# Side chains at the interface: a minibinder for a YdhG-like protein

The target is a YdhG-like domain-containing protein from Bacillota.

Target sequence: MDDIDIYIQQYDSHSQKKLYQLRAIIQELIPDGKEKLSWGVPTYYYKGFLVQFAMNKKHLGFYCSPSAIEHFKERLSDYSTNNKNTIRFALHQDLPIELIKEIIQFRIQENLNQ

Starting minibinder, 64 residues: MDRMFHAFAAYYSRVLDDFAEEREENGGNVPEEKIAEFERLQAAYIRAVRAYRRYLRWKRRLQQ

This is the structural model for those sequences.
Amino acid sequence: MDDIDIYIQQYDSHSQKKLYQLRAIIQELIPDGKEKLSWGVPTYYYKGFLVQFAMNKKHLGFYCSPSAIEHFKERLSDYSTNNKNTIRFALHQDLPIELIKEIIQFRIQENLNQ
Amino acid sequence: MDRMFHAFAAYYSRVLDDFAEEREENGGNVPEEKIAEFERLQAAYIRAVRAYRRYLRWKRRLQQ
């Protein structure tokens, strides 16, 4: 059992399902990437910082980049953001899988072009 | 072991919630020393979880 499993398993079963779902998406897109706990939460690196996610008290936080938030701004209109680097997913909603994949792919390309 | 672990886990969960509020500012005004202090606490929590799971496995085997 790795550190990410320990992090995820501290939450209830509904939250665990969403957290494992998000983890699986990221691992699929960056099988060669690095996964570790940083700042207390699952953090992903591929040619530099890529994305990070966290269960917070009221939402599931997905942390990307200011450029990703701006690039996807119109598709994020139905989601809470801090207009900086964070997208907040409500716990009662299904994760927008395709949008999340596109955001991660955008971040991958940003890192490859830096 | 049960009572002590769950008391520590509850404490850690409360500290994590407080730190999460600062984290959403993406490292804005969070001092580096506070980050290091939190990461030391997290490492201790992870060690405690592993120790507790070993204890539960041993306890279960003794009852069989």
């Amino acid at each position: 059992m790795d550190d990410i499993d320990i992090y995820i398993q501290q939450y209830d079963s509904h939250s665990q399902k969403k957290l494992y779902q998000l983890r699986a998406i990221i691992q699929e897109l960056i099988p060669d990437g690095k996964e570790k706990l940083s700042w207390g939460v699952p953090t992903y690196y591929y040619k530099g910082f890529l994305v990070q996610f966290a269960m917070n008290k009221k939402h599931l936080g997905f942390y990307c980049s200011p450029s990703a938030i701006e690039h996807f701004k119109e598709r994020l209109s139905d989601y809470s953001t801090n207009n900086k680097n964070t997208i907040r997913f409500a716990l009662h909603q299904d994760l927008p899988i395709e949008l999340i994949k596109e955001i991660i792919q955008f971040r991958i390309q940003e890192n490859l072009n830096q | 072991m049960d009572r002590m672990f769950h008391a520590f886990a509850a404490y850690y969960s409360r500290v994590l919630d407080d730190f999460a509020e600062e984290r959403e500012e993406n490292g804005g005004n969070v001092p580096e020393e506070k980050i290091a202090e939190f990461e030391r606490l997290q490492a201790a929590y992870i060690r405690a979880v592993r120790a507790y799971r070993r204890y539960l496995r041993w306890k279960r085997r003794l009852q069989q």

The target's site includes an N-terminal helix carrying Asp3, Ile6 and Gln10, a loop carrying Trp39 and Gly40, and a polar patch around His59 and Arg88. The binder meets it with two helices, and the starting design is our first running best. All structures and outcomes here are computed, not measured.

## Mutant 1: Y12T + I35L + I46K

In the binder's first helix, Tyr12 grazes target Gln10. In its second, Ile35 rests on target Trp39, and Ile46 on Asp3 and Ile6. The mutant comes out behind in the prediction, with no reliable pose. Lysine might suit Asp3 yet cover Ile6 poorly, but the three effects cannot be separated.

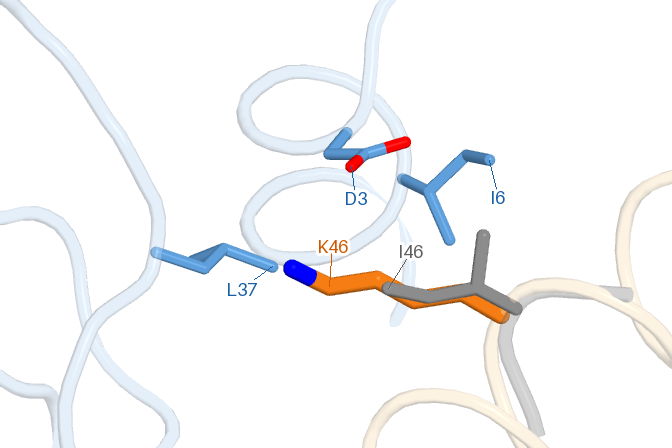
I46K laid onto the earlier pose near target Asp3, Ile6 and Leu37, with the old side chain gray, the new one orange and target residues blue. Only one of the repeated predictions is pictured each time, with dashes for its possible hydrogen bonds; the text goes by what most predictions agree on, which may be fewer bonds.

## Mutant 2: E24Q + N26D + I35P

Glu24, in the binder's first helix, forms a salt bridge with target Arg88 and hydrogen bonds with Asn56 and His59. Binder Asn26 skims target Lys84, while Ile35 meets target Trp39. The prediction puts this mutant far behind, and its placement is uncertain. Losing the acid and putting proline in a helix are both plausible costs.

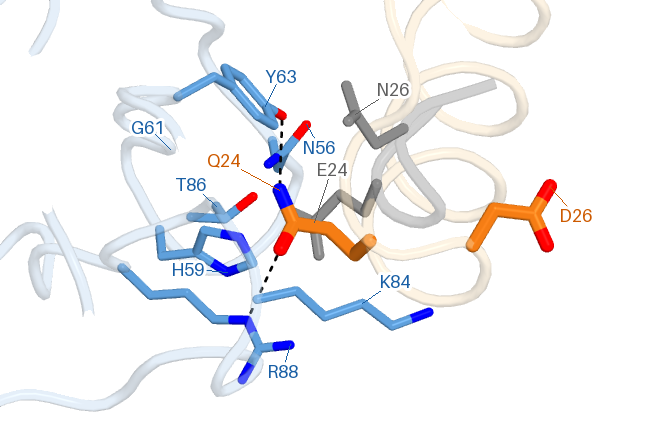
E24Q + N26D near target Asn56, His59, Lys84 and Arg88.

## Mutant 3: Q42R

From the second helix, binder Gln42 lies against target Leu37 and Gly40 and hydrogen-bonds to the Gly40 backbone. Arginine comes out far behind, without a dependable predicted pose. The longer, charged side chain probably fits badly so close to the target's backbone.

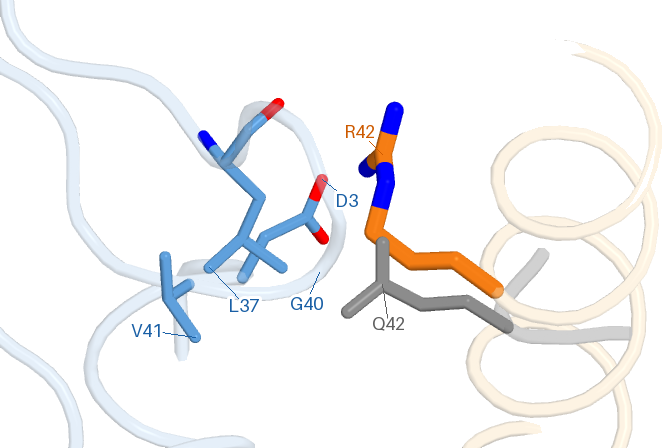
Q42R with target Asp3, Leu37, Gly40 and Val41.

## Mutant 4: R23Y + P31S + Q42R

Binder Arg23, in the first helix, touches target Trp39 and Val41 and bonds to the Trp39 backbone. Pro31, in the binder's loop, has no lasting contact, and Gln42 meets target Gly40. This combination comes out behind, with no trustworthy pose. It loses less than Q42R alone, so the other substitutions may partly compensate.

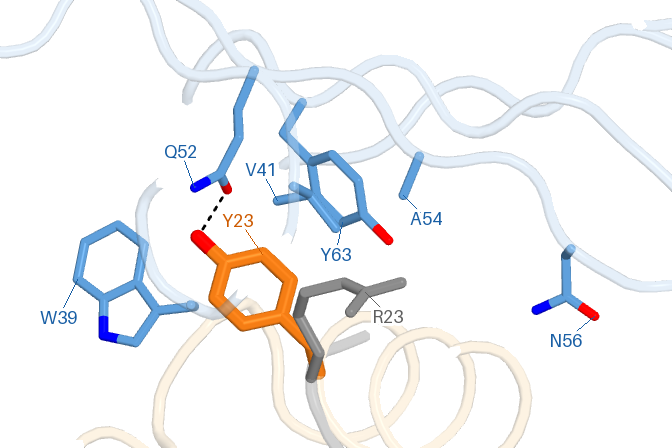
R23Y near target Trp39, Val41 and Tyr63.

## Mutant 5: E25R

Glu25, in the binder's first helix, bonds to target Lys84 through its own backbone. The mutant comes out about level in the prediction. Arg25 finds no steady partner, and some packing shifts elsewhere. A tolerated charge reversal suggests that this side chain matters little.

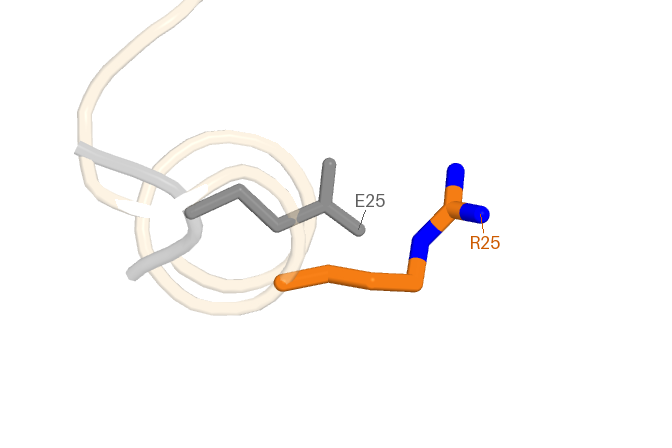
E25R, with the old binder laid onto the new pose and no target residue close enough to draw.

## Mutant 6: E25Q

The same binder glutamate, with its backbone bond to target Lys84, becomes a neutral amide. The prediction is essentially unchanged. Gln25 also lacks a lasting contact, so that bond appears dispensable.

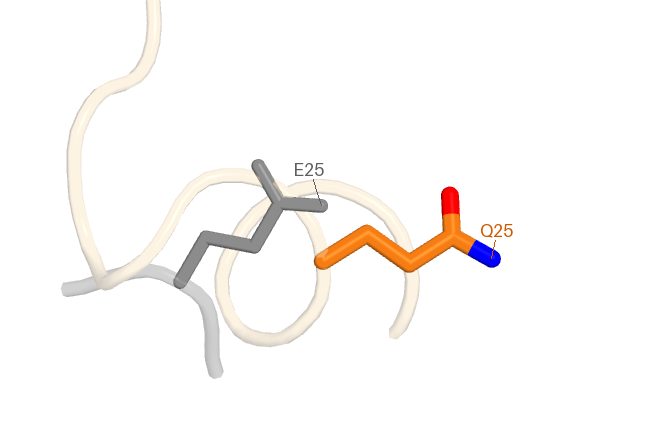
E25Q, with the old binder overlaid on the new pose and no target residue in range.

## Mutant 7: Y45L

Binder Tyr45, in the second helix, only brushes target Ile6 and Gln10. Leucine comes out far behind in the prediction, and no pose is convincing. Such light contacts do not explain so large a loss.

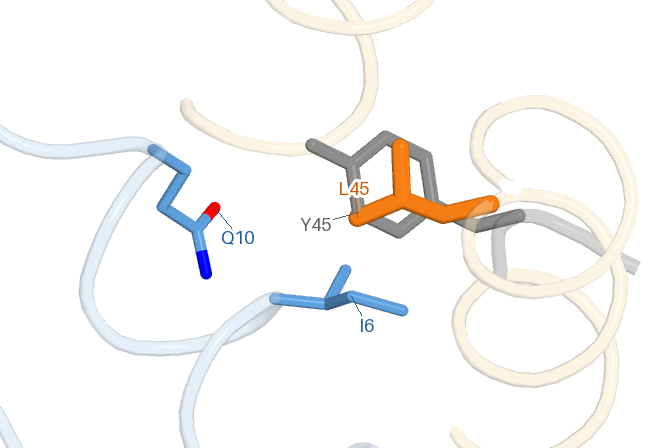
Y45L beside target Ile6 and Gln10.

## Mutant 8: E24H

Binder Glu24 pairs with target Arg88 and bonds to Asn56 and His59. With histidine there, the design comes out behind and cannot be placed reliably. Histidine is mostly neutral, so the likely cost is the salt bridge.

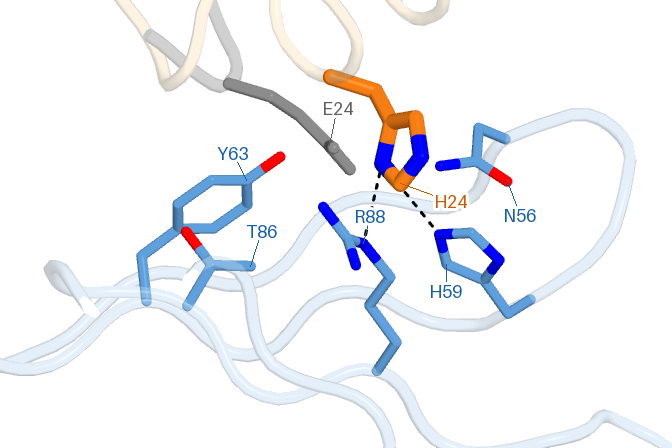
E24H facing target Asn56, His59 and Arg88.

## Mutant 9: E24N + Q42Y + R53Y

Binder Glu24 engages target Arg88, Gln42 bonds to target Gly40, and Arg53, in the second helix, touches target Met1 and bonds to Gln9. The mutant falls far behind in the prediction, with no settled pose. Three separate polar contacts are at risk, and no single substitution can take the blame.

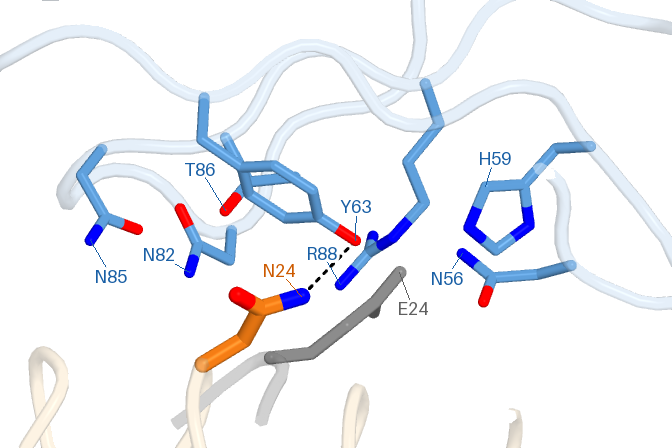
E24N near target Asn56, His59, Asn82 and Arg88.

## Mutant 10: L16R

Leu16, in the binder's first helix, scarcely reaches target Gln10 and Tyr11. Arginine comes out far ahead in the prediction. Arg16 lies against both residues and hydrogen-bonds to Gln10, although some packing is lost elsewhere. Its long stem and polar tip probably suit this polar surface better than leucine does. L16R is carried forward as the running best.

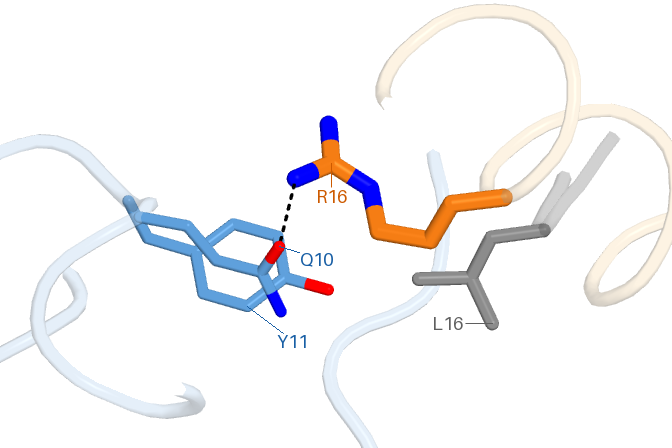
L16R beside target Gln10 and Tyr11.

## Mutant 11: R23Y + E39T + R50L

In the running best, binder Arg23 bonds to target Asn56. From the second helix, Glu39 bonds to the backbone of target Trp39, while Arg50 pairs with target Asp3, bonds to the Met1 backbone and touches Ile6. The mutant comes out far behind.

Tyr23 settles against target Trp39, Gln52 and Tyr63, but Thr39 has no steady contact and Leu50 keeps only target Ile6. The lost polar contacts may outweigh whatever the ring offers.

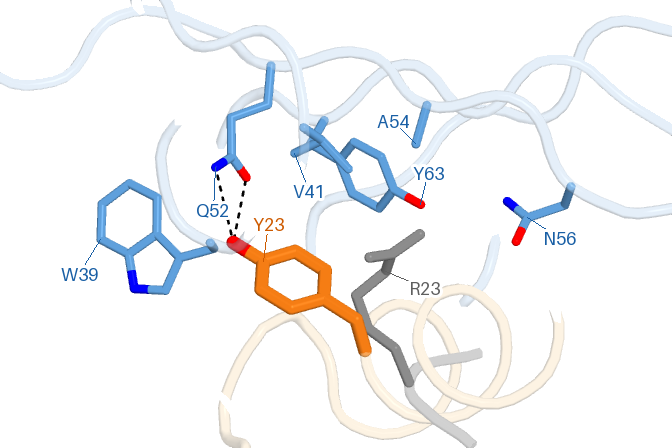
R23Y among target Trp39, Gln52, Asn56 and Tyr63.

## Mutant 12: F19Y + R23F + E24D

Along the binder's first helix, Phe19 grazes target Trp39, Arg23 bonds to target Asn56, and Glu24 meets target His59 and Arg88. Together the substitutions come out ahead in the prediction, and all three join L16R in the running best.

Tyr19 now packs against target Trp39 and bonds to its backbone. Phe23 nestles among target Trp39, Val41, Ala54 and Tyr63, a largely nonpolar surface that should suit a ring. Asp24 keeps the salt bridge and bonds to target His59. Elsewhere, binder Asp17 pairs with target Lys57, Ala20 touches target Asn56, and the Gly27 backbone bonds to target Asn85. The helix seems better seated, but the credit belongs to the set.

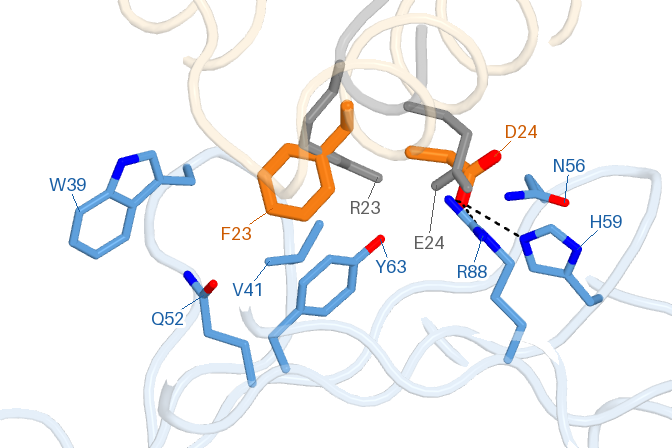
R23F + E24D with target Trp39, Val41, His59, Tyr63 and Arg88.

## Mutant 13: R16S + D24Y + I35F

Binder Arg16 covers target Gln10 and Tyr11, Asp24 engages target His59 and Arg88, and Ile35 touches target Trp39. The prediction places this mutant behind. Ser16 keeps the hydrogen bond but loses the packing, and Phe35 stays on the tryptophan. Tyr24 bonds to target Ser80, Thr81 and Asn82, yet the salt bridges to Arg88 and Lys57 disappear. New hydrogen bonds apparently do not repay the lost packing and charge pairing.

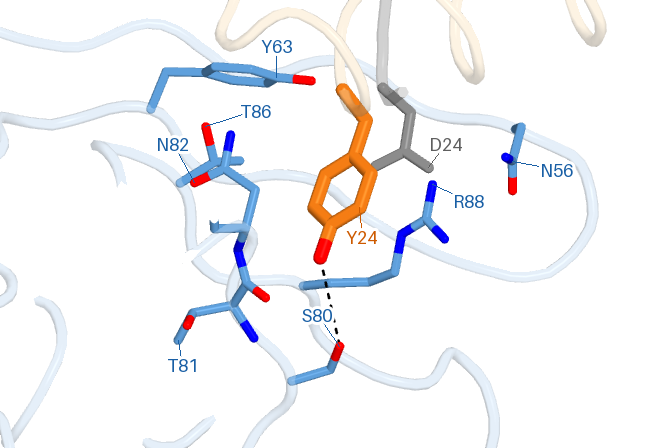
D24Y near target Ser80, Thr81, Asn82 and Arg88.

## Mutant 14: Y12Q

Binder Tyr12 makes only glancing contact with target Gln10. Glutamine comes out far behind in the prediction, leaving no credible pose. The contacts do not account for this. The ring may support the binder's own fold, which would also fit the setback of mutant 1, containing Y12T.

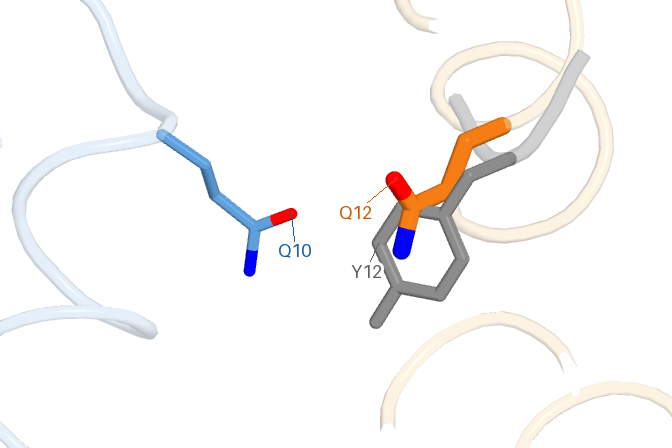
Y12Q beside target Gln10.

## Mutant 15: Y45N

Binder Tyr45 now rests on target Ile6. Asparagine comes out about even, so the running best keeps tyrosine. Asn45 bonds to target Gln10, while binder Arg16 moves its hydrogen bond to target Tyr11. Perhaps this position favors a polar group, which leucine lacks, although Y45L was made in a different background.

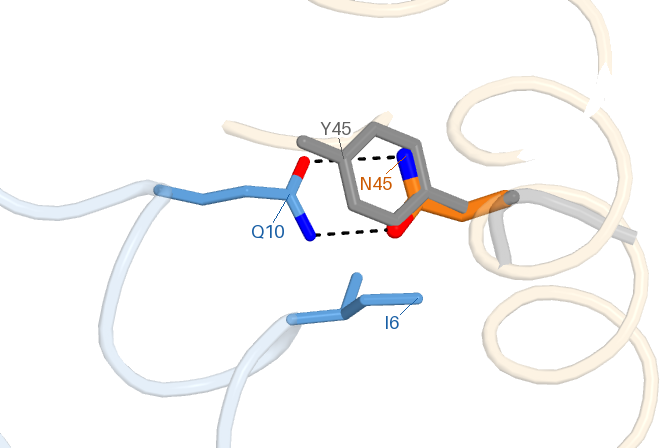
Y45N with target Ile6 and Gln10.

## Mutant 16: A51R

Ala51, in the binder's second helix, has no regular contact with the target. The mutant draws roughly level in the prediction and is not kept. Arg51 finds no partner either, presumably because it lies outside the interface.

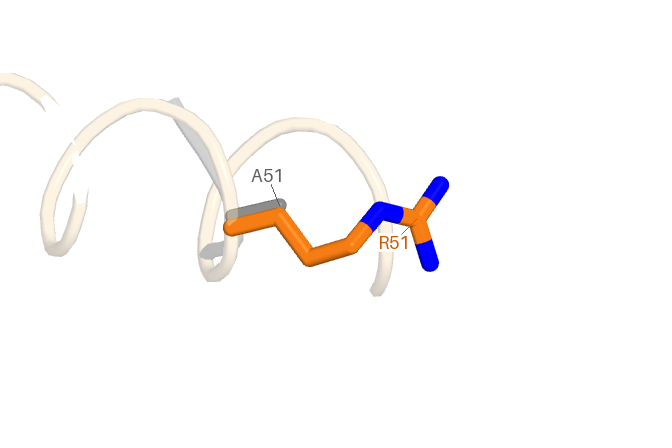
A51R, with no target residue near enough to show.

## Mutant 17: D18P + E32P + I35V

Binder Asp18 and Glu32, in the first and second helices respectively, have no steady target contact, while Ile35 leans on target Trp39. This mutant comes out far behind. Val35 still reaches the tryptophan, and the only contact lost is between binder Phe23 and target Ala54. Proline lacks the backbone hydrogen that helices use for bonding, so helix strain is a plausible cause.

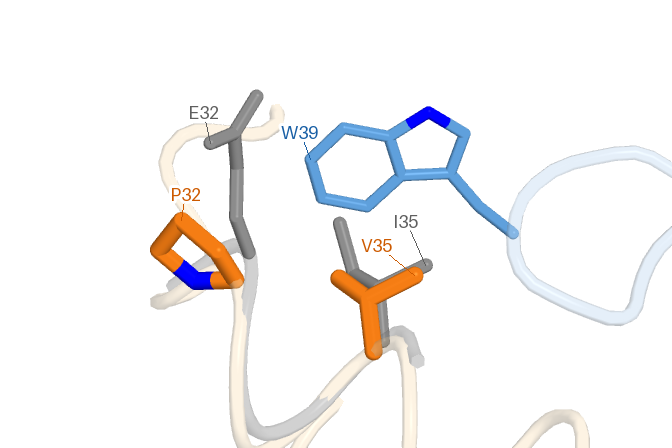
I35V + E32P with target Trp39.

## Mutant 18: D24Y + G27L + R50K

Binder Asp24 engages target His59 and Arg88, loop residue Gly27 bonds to target Asn85, and Arg50 contacts target Met1, Asp3 and Ile6. In the prediction, the mutant finishes behind. Tyr24 moves to target Val41 and Ala54, Leu27 reaches target Trp39, and binder Glu25 takes over the salt bridge to Arg88. Lys50 keeps target Asp3 and Ile6 but loses Met1. With the contacts to target Asn56 and Lys57 also lost, the first helix appears to have shifted.

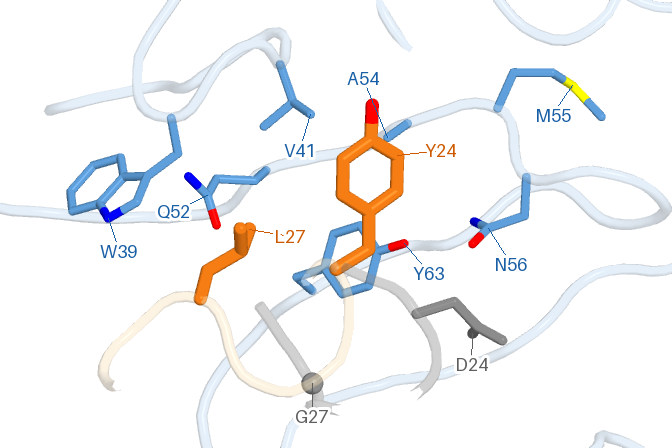
D24Y + G27L near target Trp39, Val41 and Ala54.

## The best design and what the target wants

The best design carries L16R + F19Y + R23F + E24D. It comes out far ahead of the start in the prediction, with a confidently modelled interface.

Final sequence: MDRMFHAFAAYYSRVRDDYAEEFDENGGNVPEEKIAEFERLQAAYIRAVRAYRRYLRWKRRLQQ

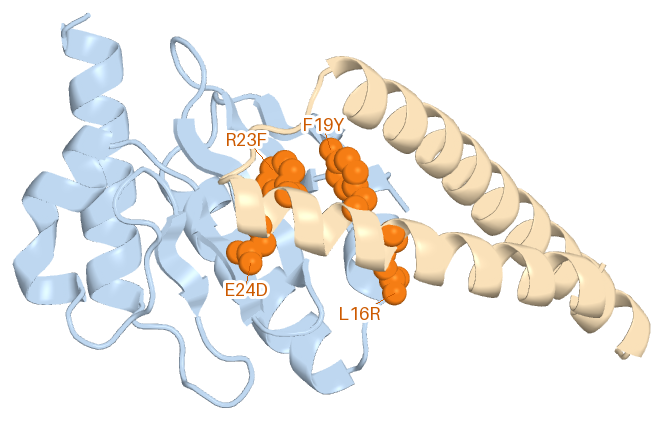
The whole final complex, with the target pale blue, the binder pale orange and side chains that differ from the start as orange spheres.

On the binder's first helix, the predictions favor arginine at 16, reaching target Gln10 and Tyr11, the only gain traced to a single substitution. As a group, they also favor tyrosine at 19 against target Trp39, phenylalanine at 23 on the neighboring nonpolar surface, and aspartate at 24 facing target His59 and Arg88. Binder Asp17 adds a charge pair with target Lys57.

On the second helix, the favored design keeps hydrophobic side chains at 35, against target Trp39, and at 46 and 49, against target Ile6. Binder Glu39 and Gln42 bond to the backbone of the target's tryptophan loop, while Arg50 and Arg53 hold its N-terminal end.

The predictions disfavor arginine at 42, and every mutant that removes the acid at 24 or puts proline in a helix falls behind. Positions 25 and 51 tolerate the substitutions tried. Light contact is no guarantee of such freedom, however: the predictions favor keeping Tyr12 and avoiding leucine at 45.